Designing a minibinder against ribonuclease VapC22

The target was ribonuclease VapC22 from Moraxella.

Target sequence: MKSLLLDTHILLWHVNEPDLLSDKIKQAVDTYDKVYVSAISCFEINWLVRHNRVVLPNGLNYTAWITRIQELTDIEFLNITPEIASLSVELFEHHKDPWDRLVIATALIHDCHLASVDTKFPLYQELNNKLIN

Starting binder sequence: SAAERARVEEANRYARRKLRRLKIIGLYYDWTMGPESPRLRSLAREFLREARIAKDAARVFIREYRALPGPDPRLLREFERQLRGLEAIV

Structure prediction before any mutation:
Amino acid sequence: MKSLLLDTHILLWHVNEPDLLSDKIKQAVDTYDKVYVSAISCFEINWLVRHNRVVLPNGLNYTAWITRIQELTDIEFLNITPEIASLSVELFEHHKDPWDRLVIATALIHDCHLASVDTKFPLYQELNNKLIN
Amino acid sequence: SAAERARVEEANRYARRKLRRLKIIGLYYDWTMGPESPRLRSLAREFLREARIAKDAARVFIREYRALPGPDPRLLREFERQLRGLEAIV
């Protein structure tokens, strides 16, 4: 049984602009048994929408958009647990902000492959053989 | 038997992945039918072709899935709901 965690950009592309996904990521989304997203991506997307950095389809506000994703897809949203939070601090700081490390910690704790095009994720040895880009 | 349970479990996983594809196609259709950007409108033609293909494939798959021993009735209901949605648009 294989689980896939999407980072924030991959989620946005998958649900809004699928032509931007690589063939590898498209195949992973179609073939993995579970597809997950971290609650931190909900924070990041809502922040981007409120600061006019992302425009959602049909002029939807964030709440309407995320509700449709939750109701109309099988994507499961994972909480940030104390264990995930603690692990994110223990990772080496290749990123300057904590959100990306929270995503990595989520993937490690849930034993997921991680779909991302982030250029710093390959630097984490903990993601060896778990990164799909 | 254990072999039968394994075949049913694999069929259920495959059915869930197929259902995932139907659901996301429905979401793309919902996004493209608004009066939004030219990008969404240009996606609509490709999407309707994909939806027609998925509808036809889903009809074949659900017939075969229903014939298996122990099909999950919740997955069947969700499949039928998604298929009816696609039939209404293509």

All structures and binding effects described here came from computation, not from experiment.

1. The first mutant made the swaps I24Q/E36D in the starting binder, the initial template, and predicted binding was weaker. I24, in the binder's first helix, had rested against target H14 and V15, while loop residue E36 had no steady partner. The mutant could not be placed on the target with confidence. Losing a hydrophobic contact seemed the likelier cause, although neither swap was tried alone.

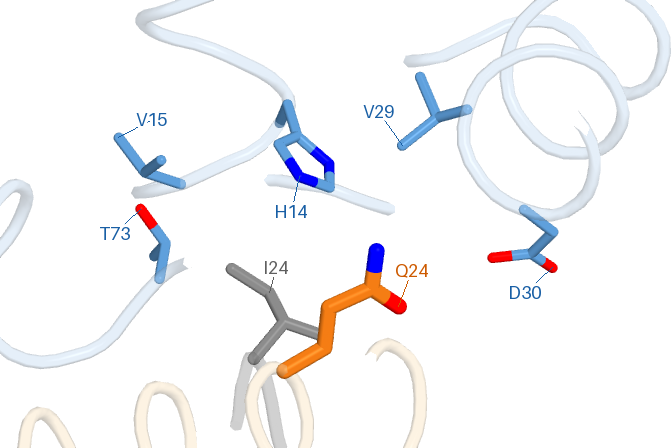
Binder swap I24Q, with the old side chain in gray, the new one in orange and target H14, V15, V29, D30 and T73 in blue. These views use one predicted model apiece and draw its polar contacts as dashes; some don't hold up in repeat predictions, and the text doesn't count them.

2. D30L reduced predicted binding. Binder D30 had formed a salt bridge with target R68 and a hydrogen bond from its backbone to target N58. Leucine cannot pair with a positive charge, which may have mattered in this template, but the model gave no reliable arrangement in which to check.

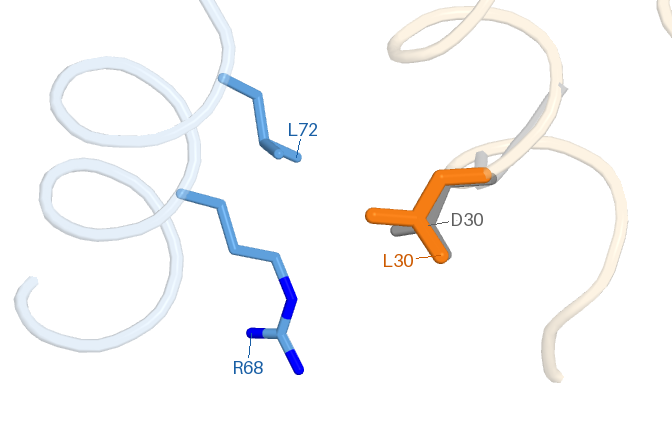
Binder swap D30L beside target R68 and L72.

3. With R20M/D30P, predicted binding was about unchanged, and the template was kept. Binder R20 had hydrogen-bonded to the backbone of target V29, Y32 and D33, packed against V35 and D74, and formed a salt bridge with D74. Methionine lay against target T73 and I75 instead, and proline made no lasting contact. The binder shifted: its R17 left target T31 and D33 for D30 and D74, its R13 reached target D33, and its K23 left target T73. The new contacts may have offset the losses.

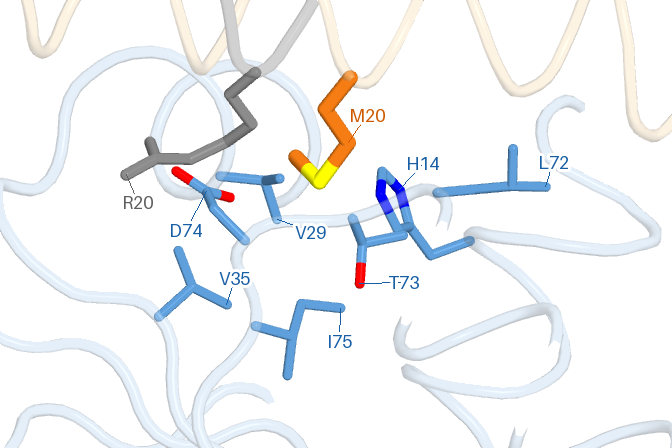
Binder swap R20M among target V29, V35, T73, D74 and I75.

4. Y28E was predicted to destabilize the complex. Binder Y28 had hydrogen-bonded to the backbone of target H14 and leaned on V15 and P18. With glutamate, the binder's placement became uncertain. A carboxylate cannot donate a hydrogen bond to a backbone carbonyl, and it was probably a poor match for these nonpolar neighbors.

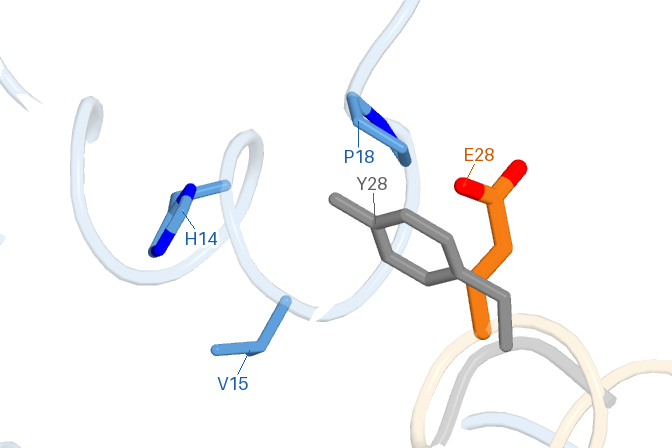
Binder swap Y28E with target H14, V15 and P18.

5. Predicted binding fell with L27M. Binder L27 had sat in a hydrophobic patch formed by target V15, I69 and L72, and the mutant found no convincing fit. Methionine is also nonpolar, so the result suggested that leucine's branched shape mattered too.

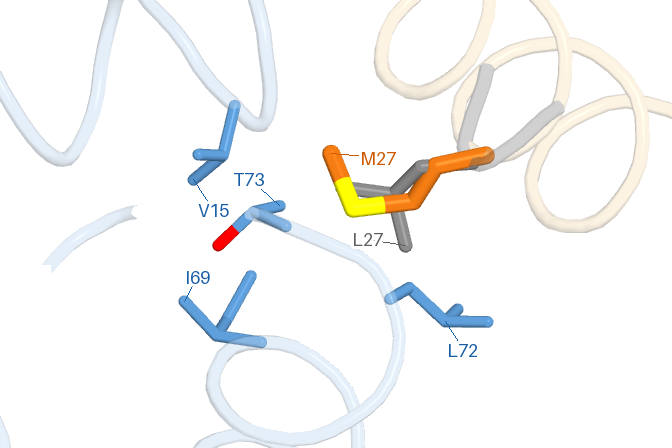
Binder swap L27M amid target V15, I69, L72 and T73.

6. R20Y/G34T was predicted to be very harmful. Binder R20 had bonded to the backbone of target V29, Y32 and D33, whereas loop residue G34 had only grazed target N58. No dependable complex emerged. Since the methionine mutant had given up the same bonds at little cost, the rigid tyrosine ring or the loss of a flexible glycine may have been responsible.

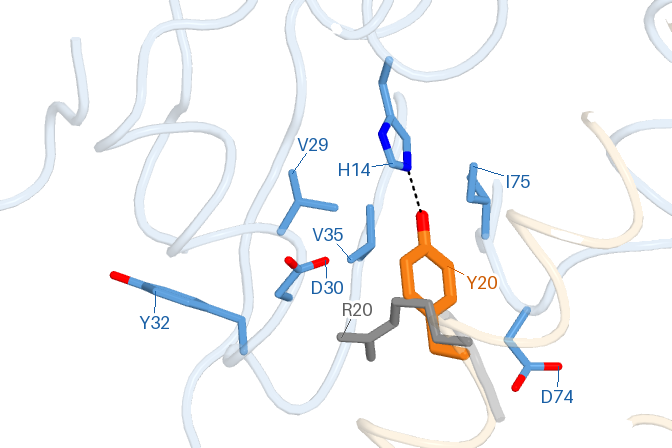
Binder swap R20Y near target V29, Y32, V35 and D74.

7. D30Y made predicted binding much weaker. It removed the binder's salt bridge to target R68 and left the binding mode unresolved. Leucine had removed the same charge with a smaller penalty, so the bulky ring was perhaps an additional burden.

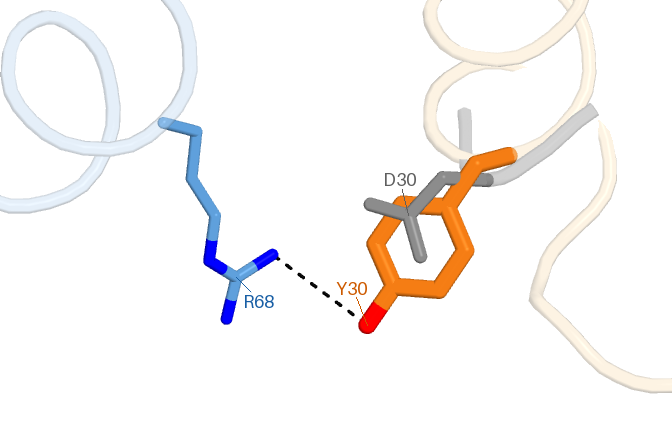
Binder swap D30Y next to target R68.

8. W31F improved predicted binding, and this mutant became the template. Binder W31 had packed against target P57, L60, W65 and R68 and hydrogen-bonded to the backbone of V15. Phenylalanine kept that packing and exchanged the hydrogen bond for close contact with V15, while binder L27 gained contact with target R68. The smaller ring apparently suited this largely nonpolar pocket well enough to outweigh the lost bond.

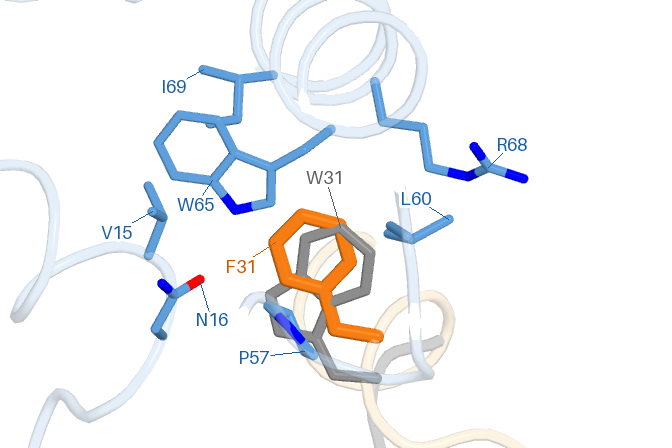
Binder swap W31F surrounded by target V15, P57, L60, W65 and R68.

9. For G26A/D30L, predicted binding was sharply reduced. In the new template, binder D30 had paired with target R68 and touched L72, while binder G26 had no consistent contact. The mutant could not be positioned reliably. The lost salt bridge may have contributed, but its effect could not be separated from that of the added methyl group at position 26.

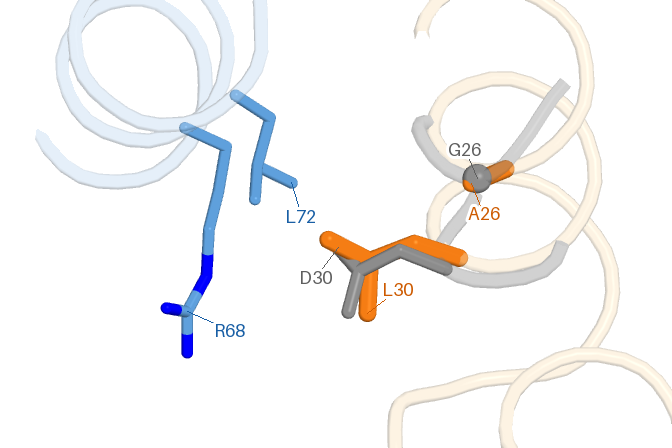
Binder swaps G26A/D30L with target R68 and L72.

10. F31V was predicted to destabilize the complex severely. Binder F31 had occupied the pocket lined by target V15, P57, L60, W65 and R68, and with valine no clear binding mode remained. Going from tryptophan to phenylalanine had helped, but valine was probably too short to span the pocket.

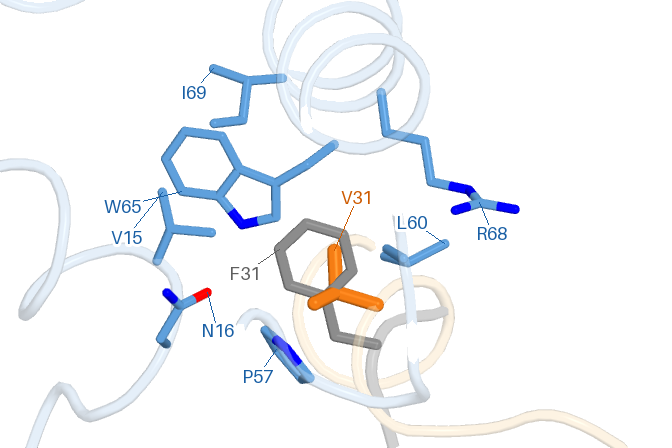
Binder swap F31V among target V15, P57, L60, W65 and R68.

11. Y28R/D30L gave much stronger predicted binding and was carried forward with W31F as the template. Binder R28 kept the tyrosine's bond to the target H14 backbone and its contact with P18, lost V15, and added a hydrogen bond to the H14 side chain. Binder L30 gave up target R68 and L72, but its backbone bonded to N58. Binder K23 replaced R20 as the salt-bridge partner of target D74, and binder F31 reached target I69. D30L had fared poorly before, which hinted that arginine or the combination drove the gain, but Y28R was never tried alone.

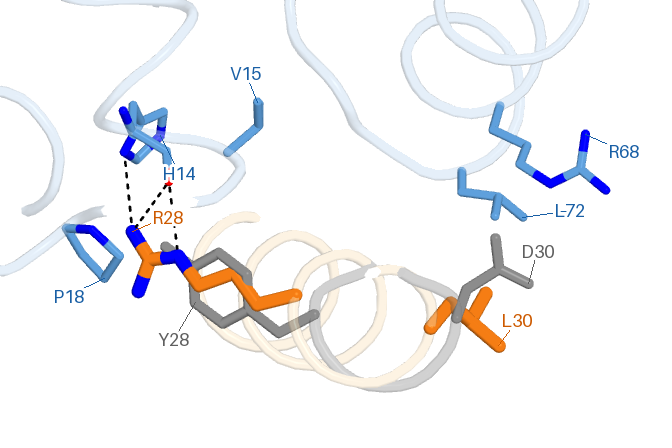
Binder swaps Y28R/D30L with target H14, V15, P18, R68 and L72.

12. Predicted binding dropped steeply with L27G. Binder L27 had been nestled among target V15, R68, I69, L72 and T73, and without it the model settled on no trustworthy complex. Glycine probably left a gap in the middle of the interface and may also have loosened the helix.

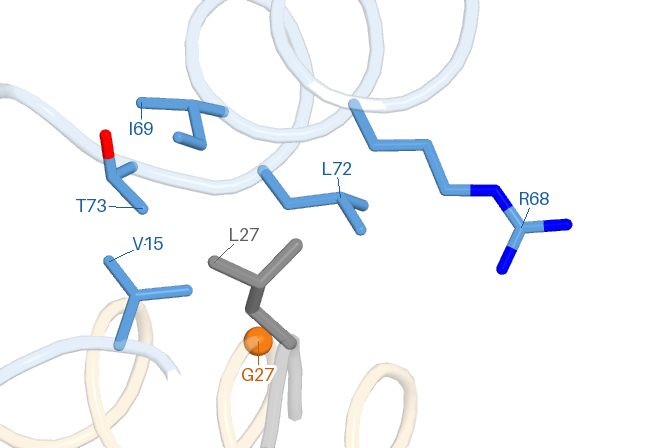
Binder swap L27G facing target V15, R68, I69, L72 and T73.

13. T32I was predicted to be strongly harmful. Binder T32, in the loop after the first helix, had only brushed target N58, and isoleucine made no stable contact. So small a change in contacts did not explain the size of the loss.

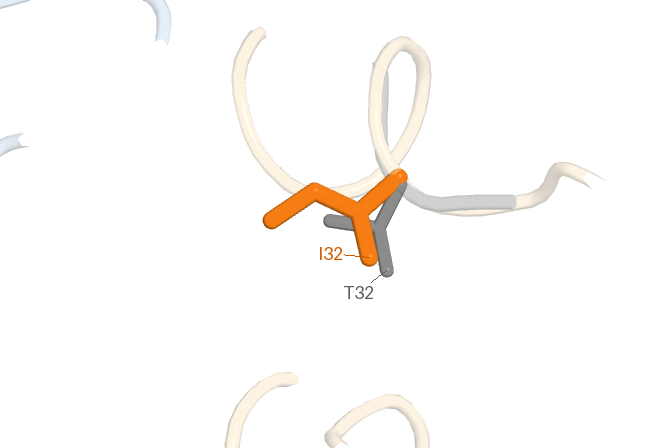
Binder swap T32I, with no target residue near enough to be drawn.

14. R28S left predicted binding far weaker. Binder R28 had hydrogen-bonded to the backbone and side chain of target H14 and lain against P18, and the mutant's position was uncertain. Serine can donate a hydrogen bond but presumably lacked the reach of arginine or tyrosine.

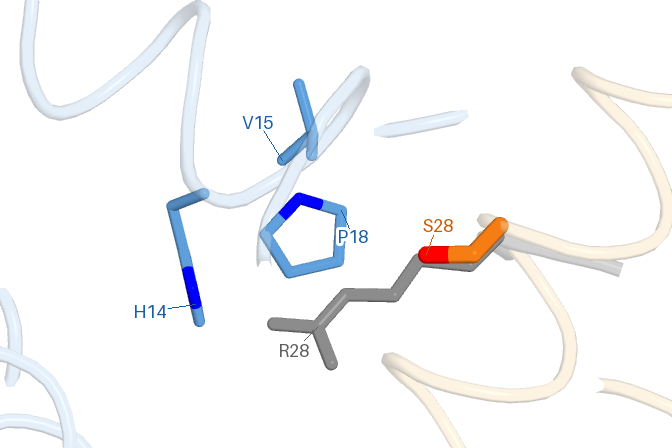
Binder swap R28S beside target H14, V15 and P18.

15. R17N/R20L greatly reduced predicted binding. Binder R17 had touched target T31, while binder R20 had bonded to the backbone of target V29, Y32 and D33 and rested on V35 and D74. The mutant yielded no well-defined complex. Leucine's side chain cannot make those bonds, and shortening R17 may have prevented the compensation suggested by R20M/D30P, though neither swap was isolated.

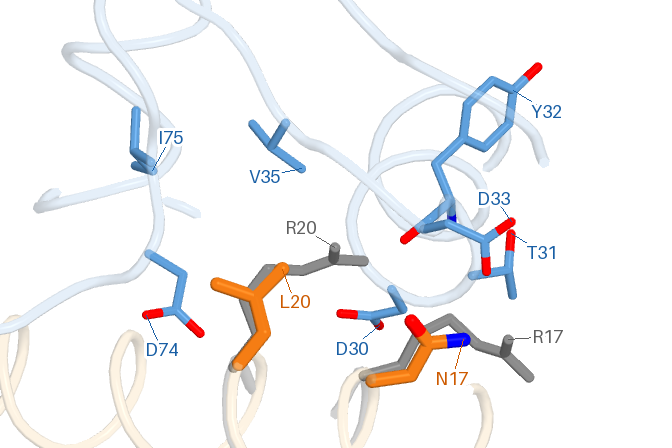
Binder swaps R17N/R20L near target T31, Y32, D33, V35 and D74.

16. M33P was predicted to stabilize the complex and joined the template. Binder M33 had packed against target N58, which proline only skimmed, so the contacts did not account for the gain. Proline restricts the backbone and may have held the loop in a favorable shape.

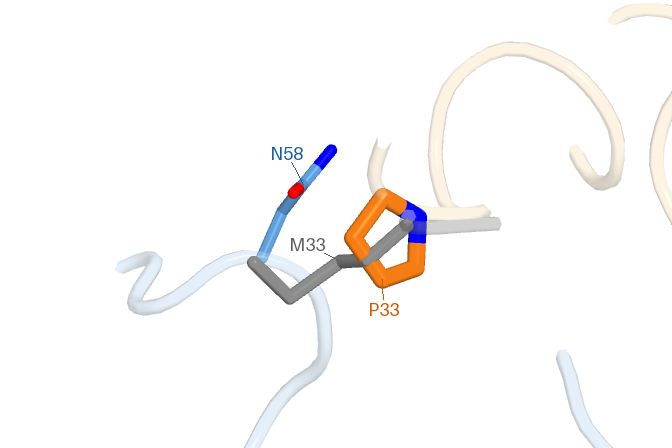
Binder swap M33P next to target N58.

The best design carried Y28R/D30L/W31F/M33P. Its interface was modelled with confidence, and its predicted binding was far stronger than that of the starting binder.

Final binder sequence: SAAERARVEEANRYARRKLRRLKIIGLRYLFTPGPESPRLRSLAREFLREARIAKDAARVFIREYRALPGPDPRLLREFERQLRGLEAIV

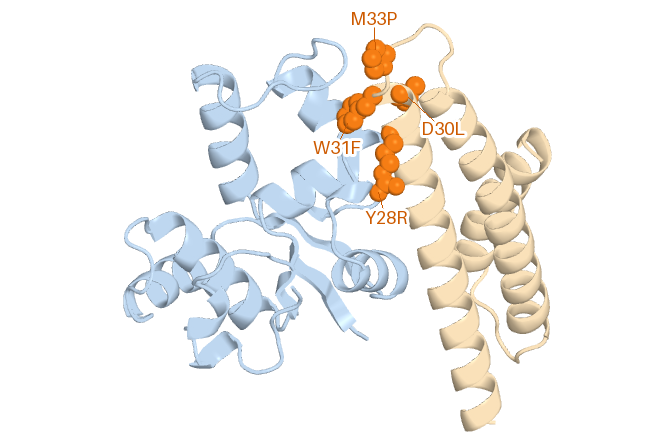
The final complex, with the target in pale blue, the binder in pale orange and the side chains changed from the start as orange spheres.

Against this target, the predictions favored a helix with a closely fitted hydrophobic face. Binder I24 lay against target H14 and V15, L27 filled the patch around target V15, I69 and L72, and F31 occupied the pocket around target P57, L60 and W65. Shape appeared to count: leucine was preferred to methionine or glycine at position 27, and phenylalanine to tryptophan or valine at 31.

Around that face, the predictions favored long hydrogen-bond donors, with binder R28 reaching target H14 and binder R20 reaching the target backbone at V29, Y32 and D33. Positive charge also complemented the target's acidic surface in the final model, where binder R13 and R17 paired with target D33, R21 with target D30, and K23 with target D74, although none of these was swapped alone.

Binder position 30 depended on context, with leucine favored only alongside R28, and proline was preferred to methionine at loop position 33. The predictions argued against an acidic or short side chain at 28, tyrosine at 30 and isoleucine at 32, a loop position that mattered despite hardly meeting the target.